# Mutating a nanobody against alkyl hydroperoxide reductase subunit C

A phenylalanine on a helix marks this site on alkyl hydroperoxide reductase subunit C, where aliphatic side chains lie beside a β-strand and charged residues line the margins. The binder is a 126-residue nanobody. All structures and binding effects here come from computation, not laboratory measurement.

Target sequence: MRSVFIIDPNKKVRLTITYPASTGRNFAEVLRVLDSLQLTDEHKLATPVNWQDGDDCIIVPAVSNEEAKTLFPEGWDEQKPYLRLVKQPKRS

Starting nanobody: QVQLQESGGGLVQAGGSLRLSCAASGGTSKINQMAWFRQAPGKAREFAAGIDTIFGGTDYEDSVKGRFTISRDNAKNTMYLQMNSLKPEDTAVYYCAASNYLIIDDDRAAYLYKYWGKGTQVTVSS

Computed backbone of the complex, before any changes:
Amino acid sequence: MRSVFIIDPNKKVRLTITYPASTGRNFAEVLRVLDSLQLTDEHKLATPVNWQDGDDCIIVPAVSNEEAKTLFPEGWDEQKPYLRLVKQPKRS
Amino acid sequence: QVQLQESGGGLVQAGGSLRLSCAASGGTSKINQMAWFRQAPGKAREFAAGIDTIFGGTDYEDSVKGRFTISRDNAKNTMYLQMNSLKPEDTAVYYCAASNYLIIDDDRAAYLYKYWGKGTQVTVSS
Repeated sequence: MRSVFIIDPNKKVRLTITYPASTGRNFAEVLRVLDSLQLTDEHKLATPVNWQDGDDCIIVPAVSNEEAKTLFPEGWDEQKPYLRLVKQPKRS
Repeated sequence: QVQLQESGGGLVQAGGSLRLSCAASGGTSKINQMAWFRQAPGKAREFAAGIDTIFGGTDYEDSVKGRFTISRDNAKNTMYLQMNSLKPEDTAVYYCAASNYLIIDDDRAAYLYKYWGKGTQVTVSS
């Protein structure tokens, strides 16, 4: 078994992937998670399933619609009450 | 966007010393893992030394242990590689690499570093 860990600046483990010894690691997935963590650590967003860098993001549920109007003034696509999509913010 | 700029390369006689610098700019407060990789002619890019600001750890490839010292000045967002007792085998392009999070992987794979400099040539003559 081989494991890959991502540890943030606060010494918290943010990702663990454990591979069978016979299976090569997919380092592109590790980088994809890094992109998501960097984005969501800076914004009140989450990344949907099968997200790639540049895809739309989900406004986290803790952000009310009133707060969301301030944070995302261009609006969002509400597919369900719990699923509000915005374009990925530009990187700072 | 994070930008990495190496400096300090050059030509040196065997037994001599060089100090490489890598300056990080453009959001560098998020850079917590940095490393030097090197690539000799006709060879793959290989890990030489690494440093993190999360645990304060340093790591060295066996062939450079005791001769190279990695350090970081957090106020300047600059990493250094002090290279002493240089050998012709140390001749390579040296690349600065960085990541915003610490990635722990047994092979210290270059692919896991998100940001790269353009490299600086180190040539050690006999």

Numbering runs sequentially along each chain, without antibody conventions. Initially, the nanobody's CDR3 loop pairs its backbone with the target strand and lays side chains against the helical surface, while CDR1 and CDR2 reach the loop around target P9. Every mutation is in the nanobody, and each mutant is built from and compared with the best so far, called the working design.

1. Y101F, D105S and D106S in CDR3 worsen predicted affinity. Y101 normally packs against target I6 through P9, L34 and L37 and hydrogen-bonds to target D41. Phenylalanine lacks that hydroxyl, and serine cannot keep D105's salt bridge to target R25. No reliable pose emerges to distinguish these costs.

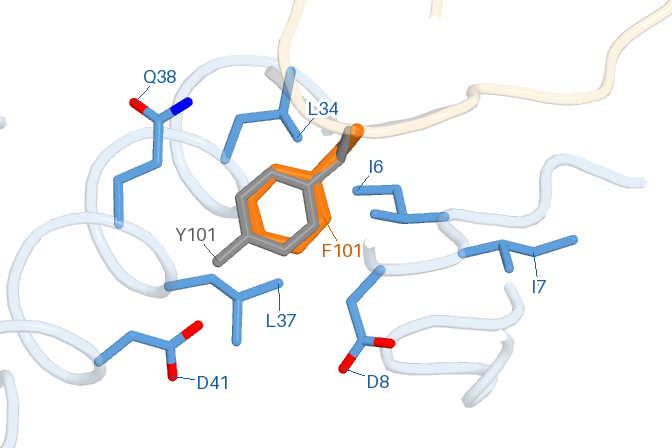
Y101F near target L34, L37 and D41, with the old side chain gray, the new one orange and target residues blue. The close-ups each come from a single predicted structure, whose polar contacts are dashed; only those that persist from model to model count as bonds in the text.

2. With F55W and Y101N, the modelled grip loosens sharply, and placement becomes uncertain. Tryptophan enlarges the CDR2 ring that rests on target I7 and K11, while asparagine offers little of tyrosine's packing surface. Either could be responsible.

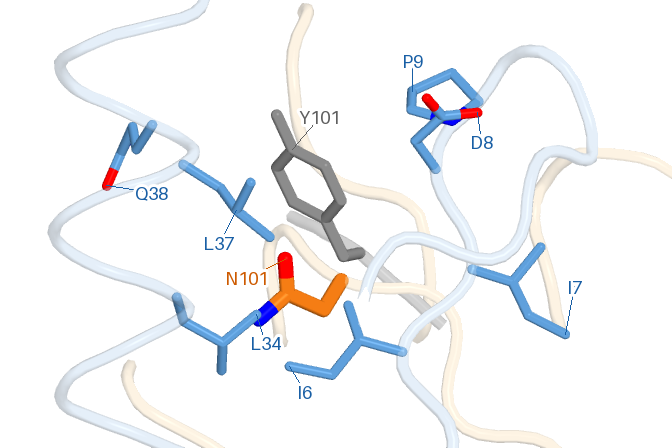
Y101N, overlaid on the earlier pose, near target P9, L34 and L37.

3. The Y101R, D106Q mutant is computed to bind less well than the working design, with no dependable pose. D106 only grazes target R25, so suspicion falls on the arginine, which would bring a charge among the target's leucines.

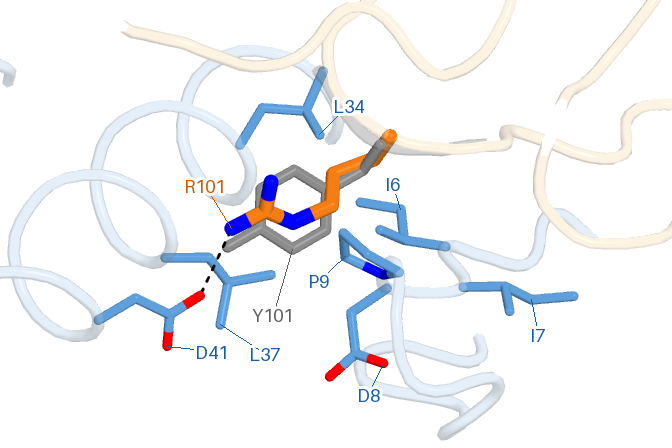
Y101R beside target L34, L37 and D41.

4. The interaction made by K30R, F55G and D105S loses much of its predicted strength. Arginine could preserve the CDR1 salt bridge to target E42, but glycine removes F55's packing and serine removes the charge facing target R25. The new contacts cannot be established.

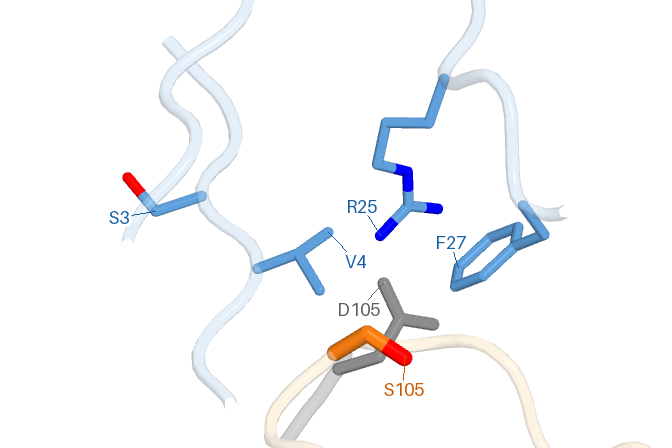
D105S near target V4, R25 and F27.

5. N100T, L102V and A109F bring a predicted loss in affinity. T100 gains a hydrogen bond to target Q38, and F109 packs on target F27 as alanine did. The shorter V102 keeps its backbone bond to target I7 but stops packing there. Contacts with target K11, A28 and V30 also lapse, suggesting that one new bond cannot repay the lost packing.

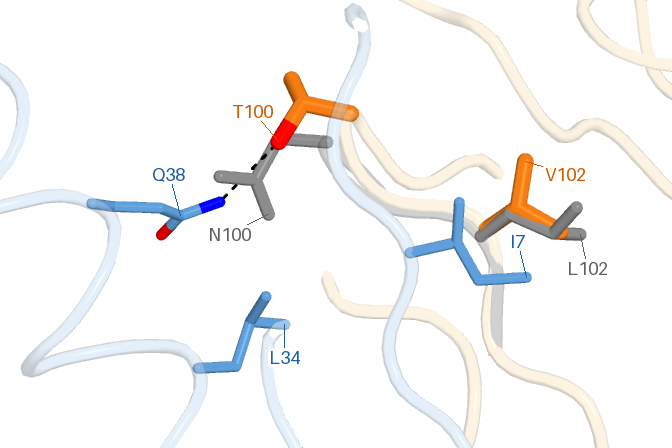
L102V and N100T with target I7, L34 and Q38.

6. After L102I and I103L, the modelled interface is plausibly less stable, and its geometry is unresolved. The original residues pack on target I7 and on target V30 and L34, respectively. Both mutations preserve size and hydrophobicity, so side-chain branching probably matters here.

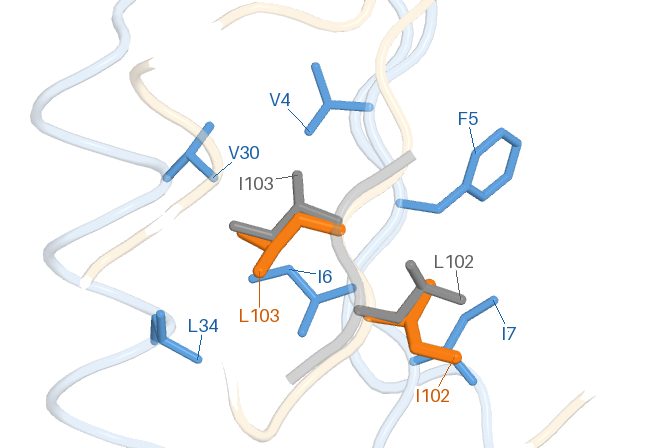
I103L and L102I near target I7, V30 and L34.

7. Y101L, I104M and Y115Q greatly worsen predicted affinity, leaving no trustworthy pose. Y115 scarcely reaches target Q38. The likelier costs are losing Y101's ring and hydroxyl and replacing I104, which pairs with the backbone of target F5, with a more flexible residue.

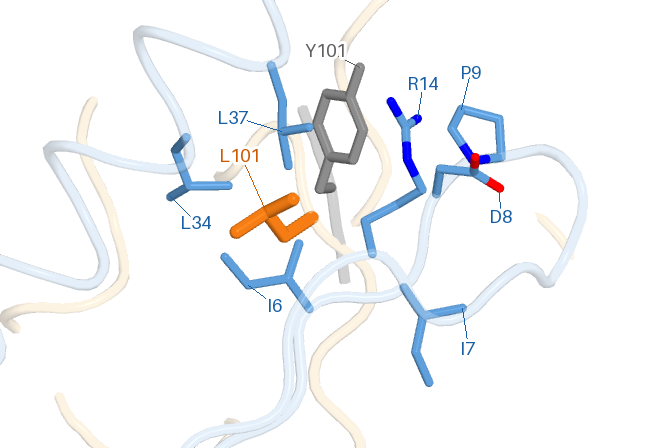
Y101L, superimposed on the earlier pose, near target P9, L34 and L37.

8. With I103V and D106E, the predicted grip tightens. V103 keeps target L34 but lets go of target V30. E106, one methylene longer than aspartate, packs against target R2 and forms a salt bridge with it. Nanobody T28 gains a hydrogen bond to target S92, while Y101 and Y111 shed some packing. The added reach may explain the gain, though neither mutation is isolated. Both enter the working design.

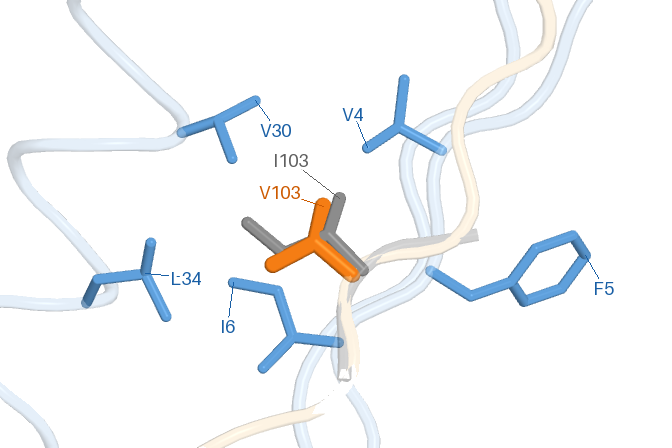
I103V near target I6, V30 and L34.

9. The S29T, N32R, Y101H mutant proves far inferior in computed binding and cannot be placed reliably. In CDR1, S29 only brushes target E42, but N32 packs on target P9, where arginine may be too large. Histidine also shortens the reach from position 101 toward target D41.

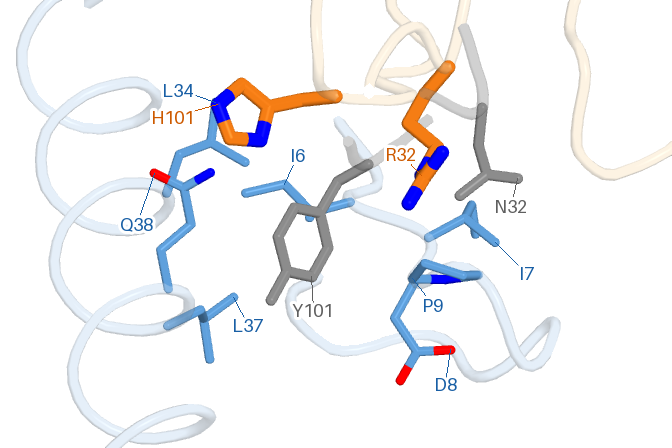
Y101H and N32R near target D8, P9 and L37.

10. With Y101R and I104G, predicted binding weakens greatly and no pose is convincing. Besides losing the tyrosine, this mutant strips away the side chain covering target F5 and I7. Glycine can still make backbone bonds, but its flexibility may undermine strand pairing.

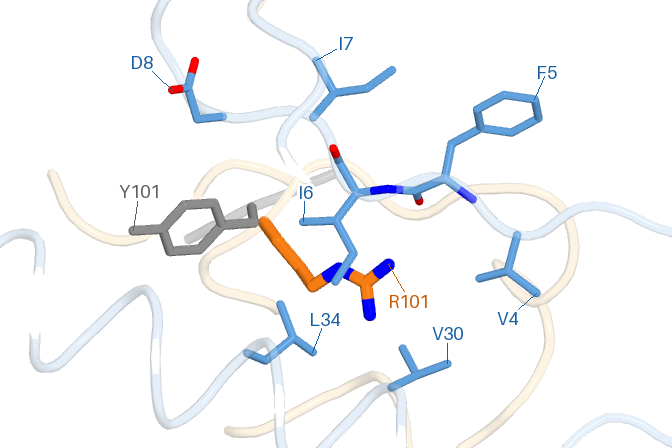
Y101R, overlaid on the earlier pose, near target I6, D8 and L34.

11. I54D, Y101L and I104W give a large predicted loss in affinity, with the arrangement left uncertain. Aspartate puts a charge where I54 of CDR2 packs on target I7, P9 and K11. Leucine cannot hydrogen-bond to target D41, and tryptophan may crowd the strand.

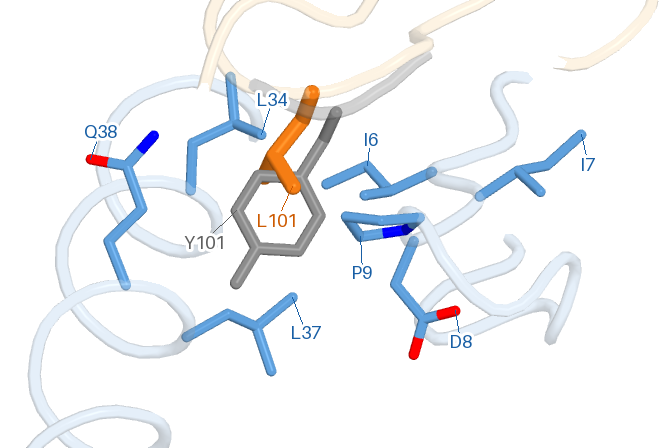
Y101L beside target P9, L34 and L37.

12. After Y101R, D107H and Y111I, the computed interface is plausibly much less stable and lacks a settled pose. Two tyrosines disappear, including the one on target F27, along with the acid that pairs with target R25. Their separate effects are unknown.

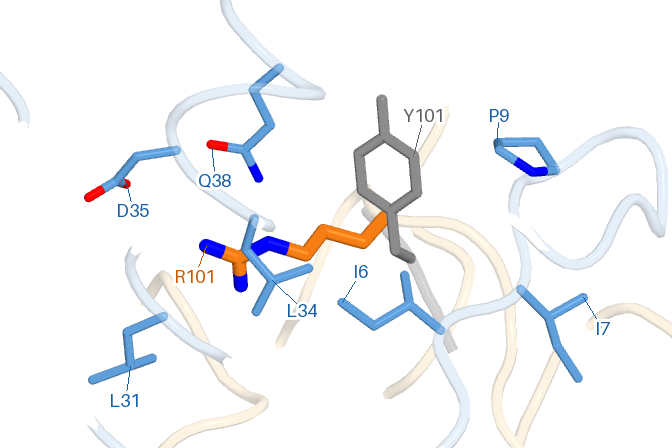
Y101R, set on the earlier pose, near target L31, L34 and Q38.

13. Y101D, D105Y and E106D worsen predicted affinity severely. No pose is secure, but D101 would face acidic target D41, Y105 cannot form a salt bridge with target R25, and the shorter D106 may fall short of target R2.

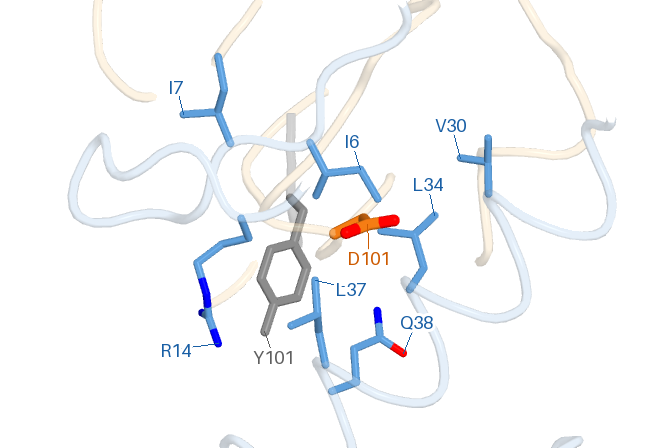
Y101D, superimposed on the earlier pose, near target L34, L37 and Q38.

14. With S29G, F55Q and L102M, the modelled grip loosens. G29 gives up a marginal contact, and Q55 loses the ring's hold on target I7 and K11. M102 retains its backbone bond to target I7 without packing on it, and E106 stops packing on target R2. Leaving target I7 less covered is a likely cost.

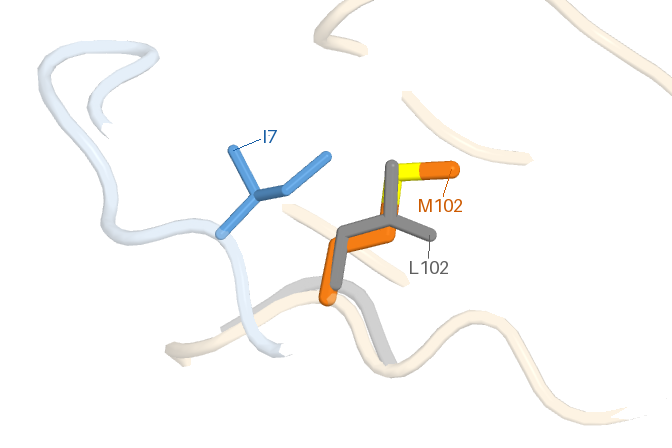
L102M beside target I7.

15. The F55L, V103F, K114N mutant is predicted to bind far more weakly, with no credible pose. Phenylalanine may overfill the space beside target L34. Leucine shrinks the CDR2 contact, and asparagine forfeits a salt bridge to target D35, although it removes a like charge near target R91.

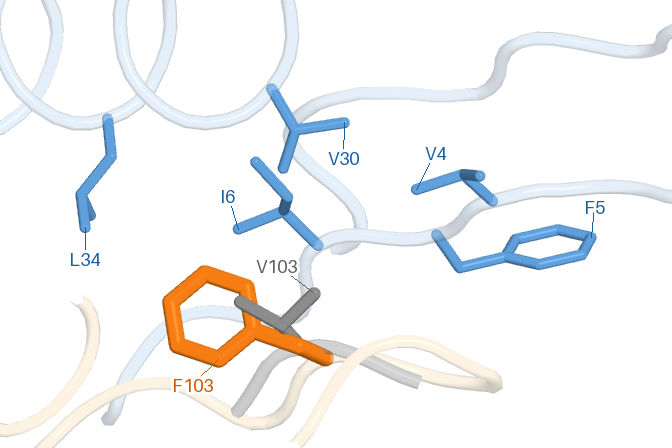
V103F among target I6, V30 and L34.

16. The interaction made by Y101T, L102T and I104W loses a great deal of computed strength, and its contacts are unresolved. Two small polar residues replace large packing side chains, while a bulky ring arrives at target F5. All three plausibly disturb the strand-pairing segment.

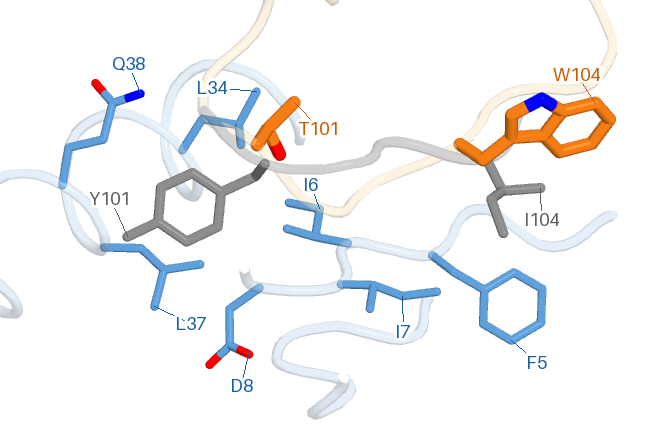
Y101T and I104W, overlaid on the earlier pose, near target F5, I7 and L37.

17. F55H, L102V and D107G produce a predicted drop in affinity. H55 makes no lasting contact, V102 keeps only its backbone bond to target I7, and G107 loses the salt bridge to target R25. New packing on target F27, V30 and Q38 apparently cannot offset these losses and others at target P9 and S92.

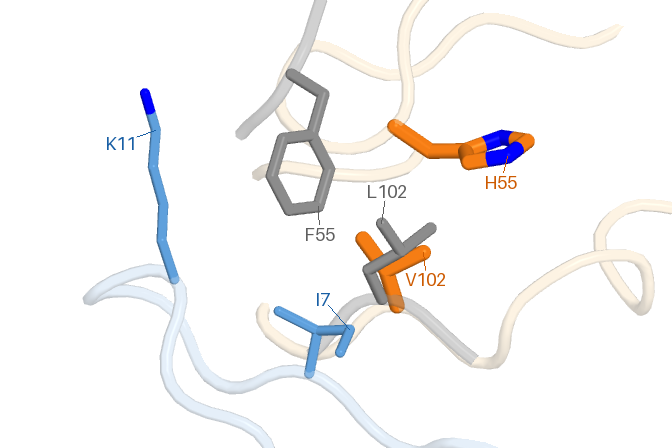
L102V and F55H with target I7 and K11.

18. After D105S, Y111P and L112Y, the modelled interface is plausibly more stable. S105 trades its salt bridge and target F27 contact for packing on target V4 and a backbone hydrogen bond involving target R25. P111 and Y112 shift from target F27 to L31, with Y112 retaining target V30. In CDR1, K30 and N32 gain hydrogen bonds to target N10 and D8, although some contacts with target P9 and S92 disappear. The loops seem to reseat together, and all three mutations join the working design. D105S also appears in mutants 1 and 4, so those losses need not be its doing.

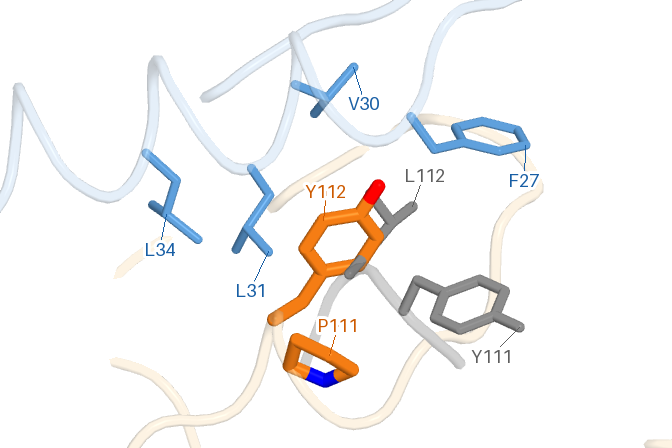
L112Y and Y111P near target F27, V30 and L31.

19. G57N, N100K and A110P improve predicted affinity. K100 packs on target P9, as N100 does by this stage, and positions 57 and 110 make no steady contact before or after. Nanobody V103 gains packing on target I6 and L34. Proline might stiffen CDR3, but the mutated residues' own contacts do not explain the gain. All three are kept.

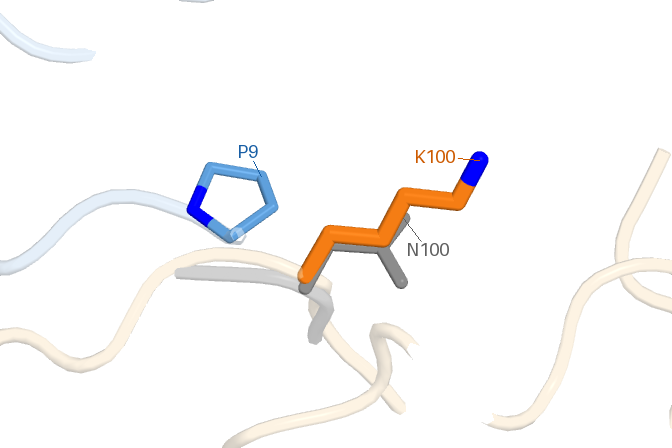
N100K beside target P9.

Mutant 19 is the best design overall, with far better predicted binding than the start and a confidently modelled interface. It carries G57N, N100K, I103V, D105S, D106E, A110P, Y111P and L112Y.

Final nanobody: QVQLQESGGGLVQAGGSLRLSCAASGGTSKINQMAWFRQAPGKAREFAAGIDTIFGNTDYEDSVKGRFTISRDNAKNTMYLQMNSLKPEDTAVYYCAASKYLVISEDRAPPYYKYWGKGTQVTVSS

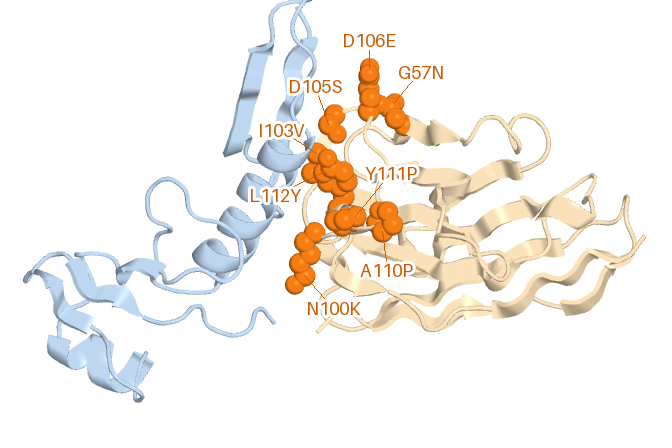
The final complex, with the target pale blue, the nanobody pale orange and side chains that differ from the start as orange spheres.

The predictions favor a CDR3 that pairs with the target strand, with nanobody L102 bonded to target I7, I104 bonded to target F5, and a compact aliphatic residue at 103 against target I6 and L34. They favor tyrosine at 101, whose ring packs on target P9, L34 and L37 while its hydroxyl reaches target D41. Nanobody I54 and F55 add hydrophobic cover for target I7, and P111 and Y112 together cover target V30 and L31.

At the margins, the best model uses a small serine at 105, a glutamate at 106 that reaches target R2 and R25, a lysine at 114 facing target E42, and hydrogen bonds from K30 and N32 to the target loop. The predictions argue against replacing Y101, F55, L102 or I104, and against an aromatic ring at 103. Every mutant making such a change fares worse, but each carries several mutations, so these preferences remain inferences.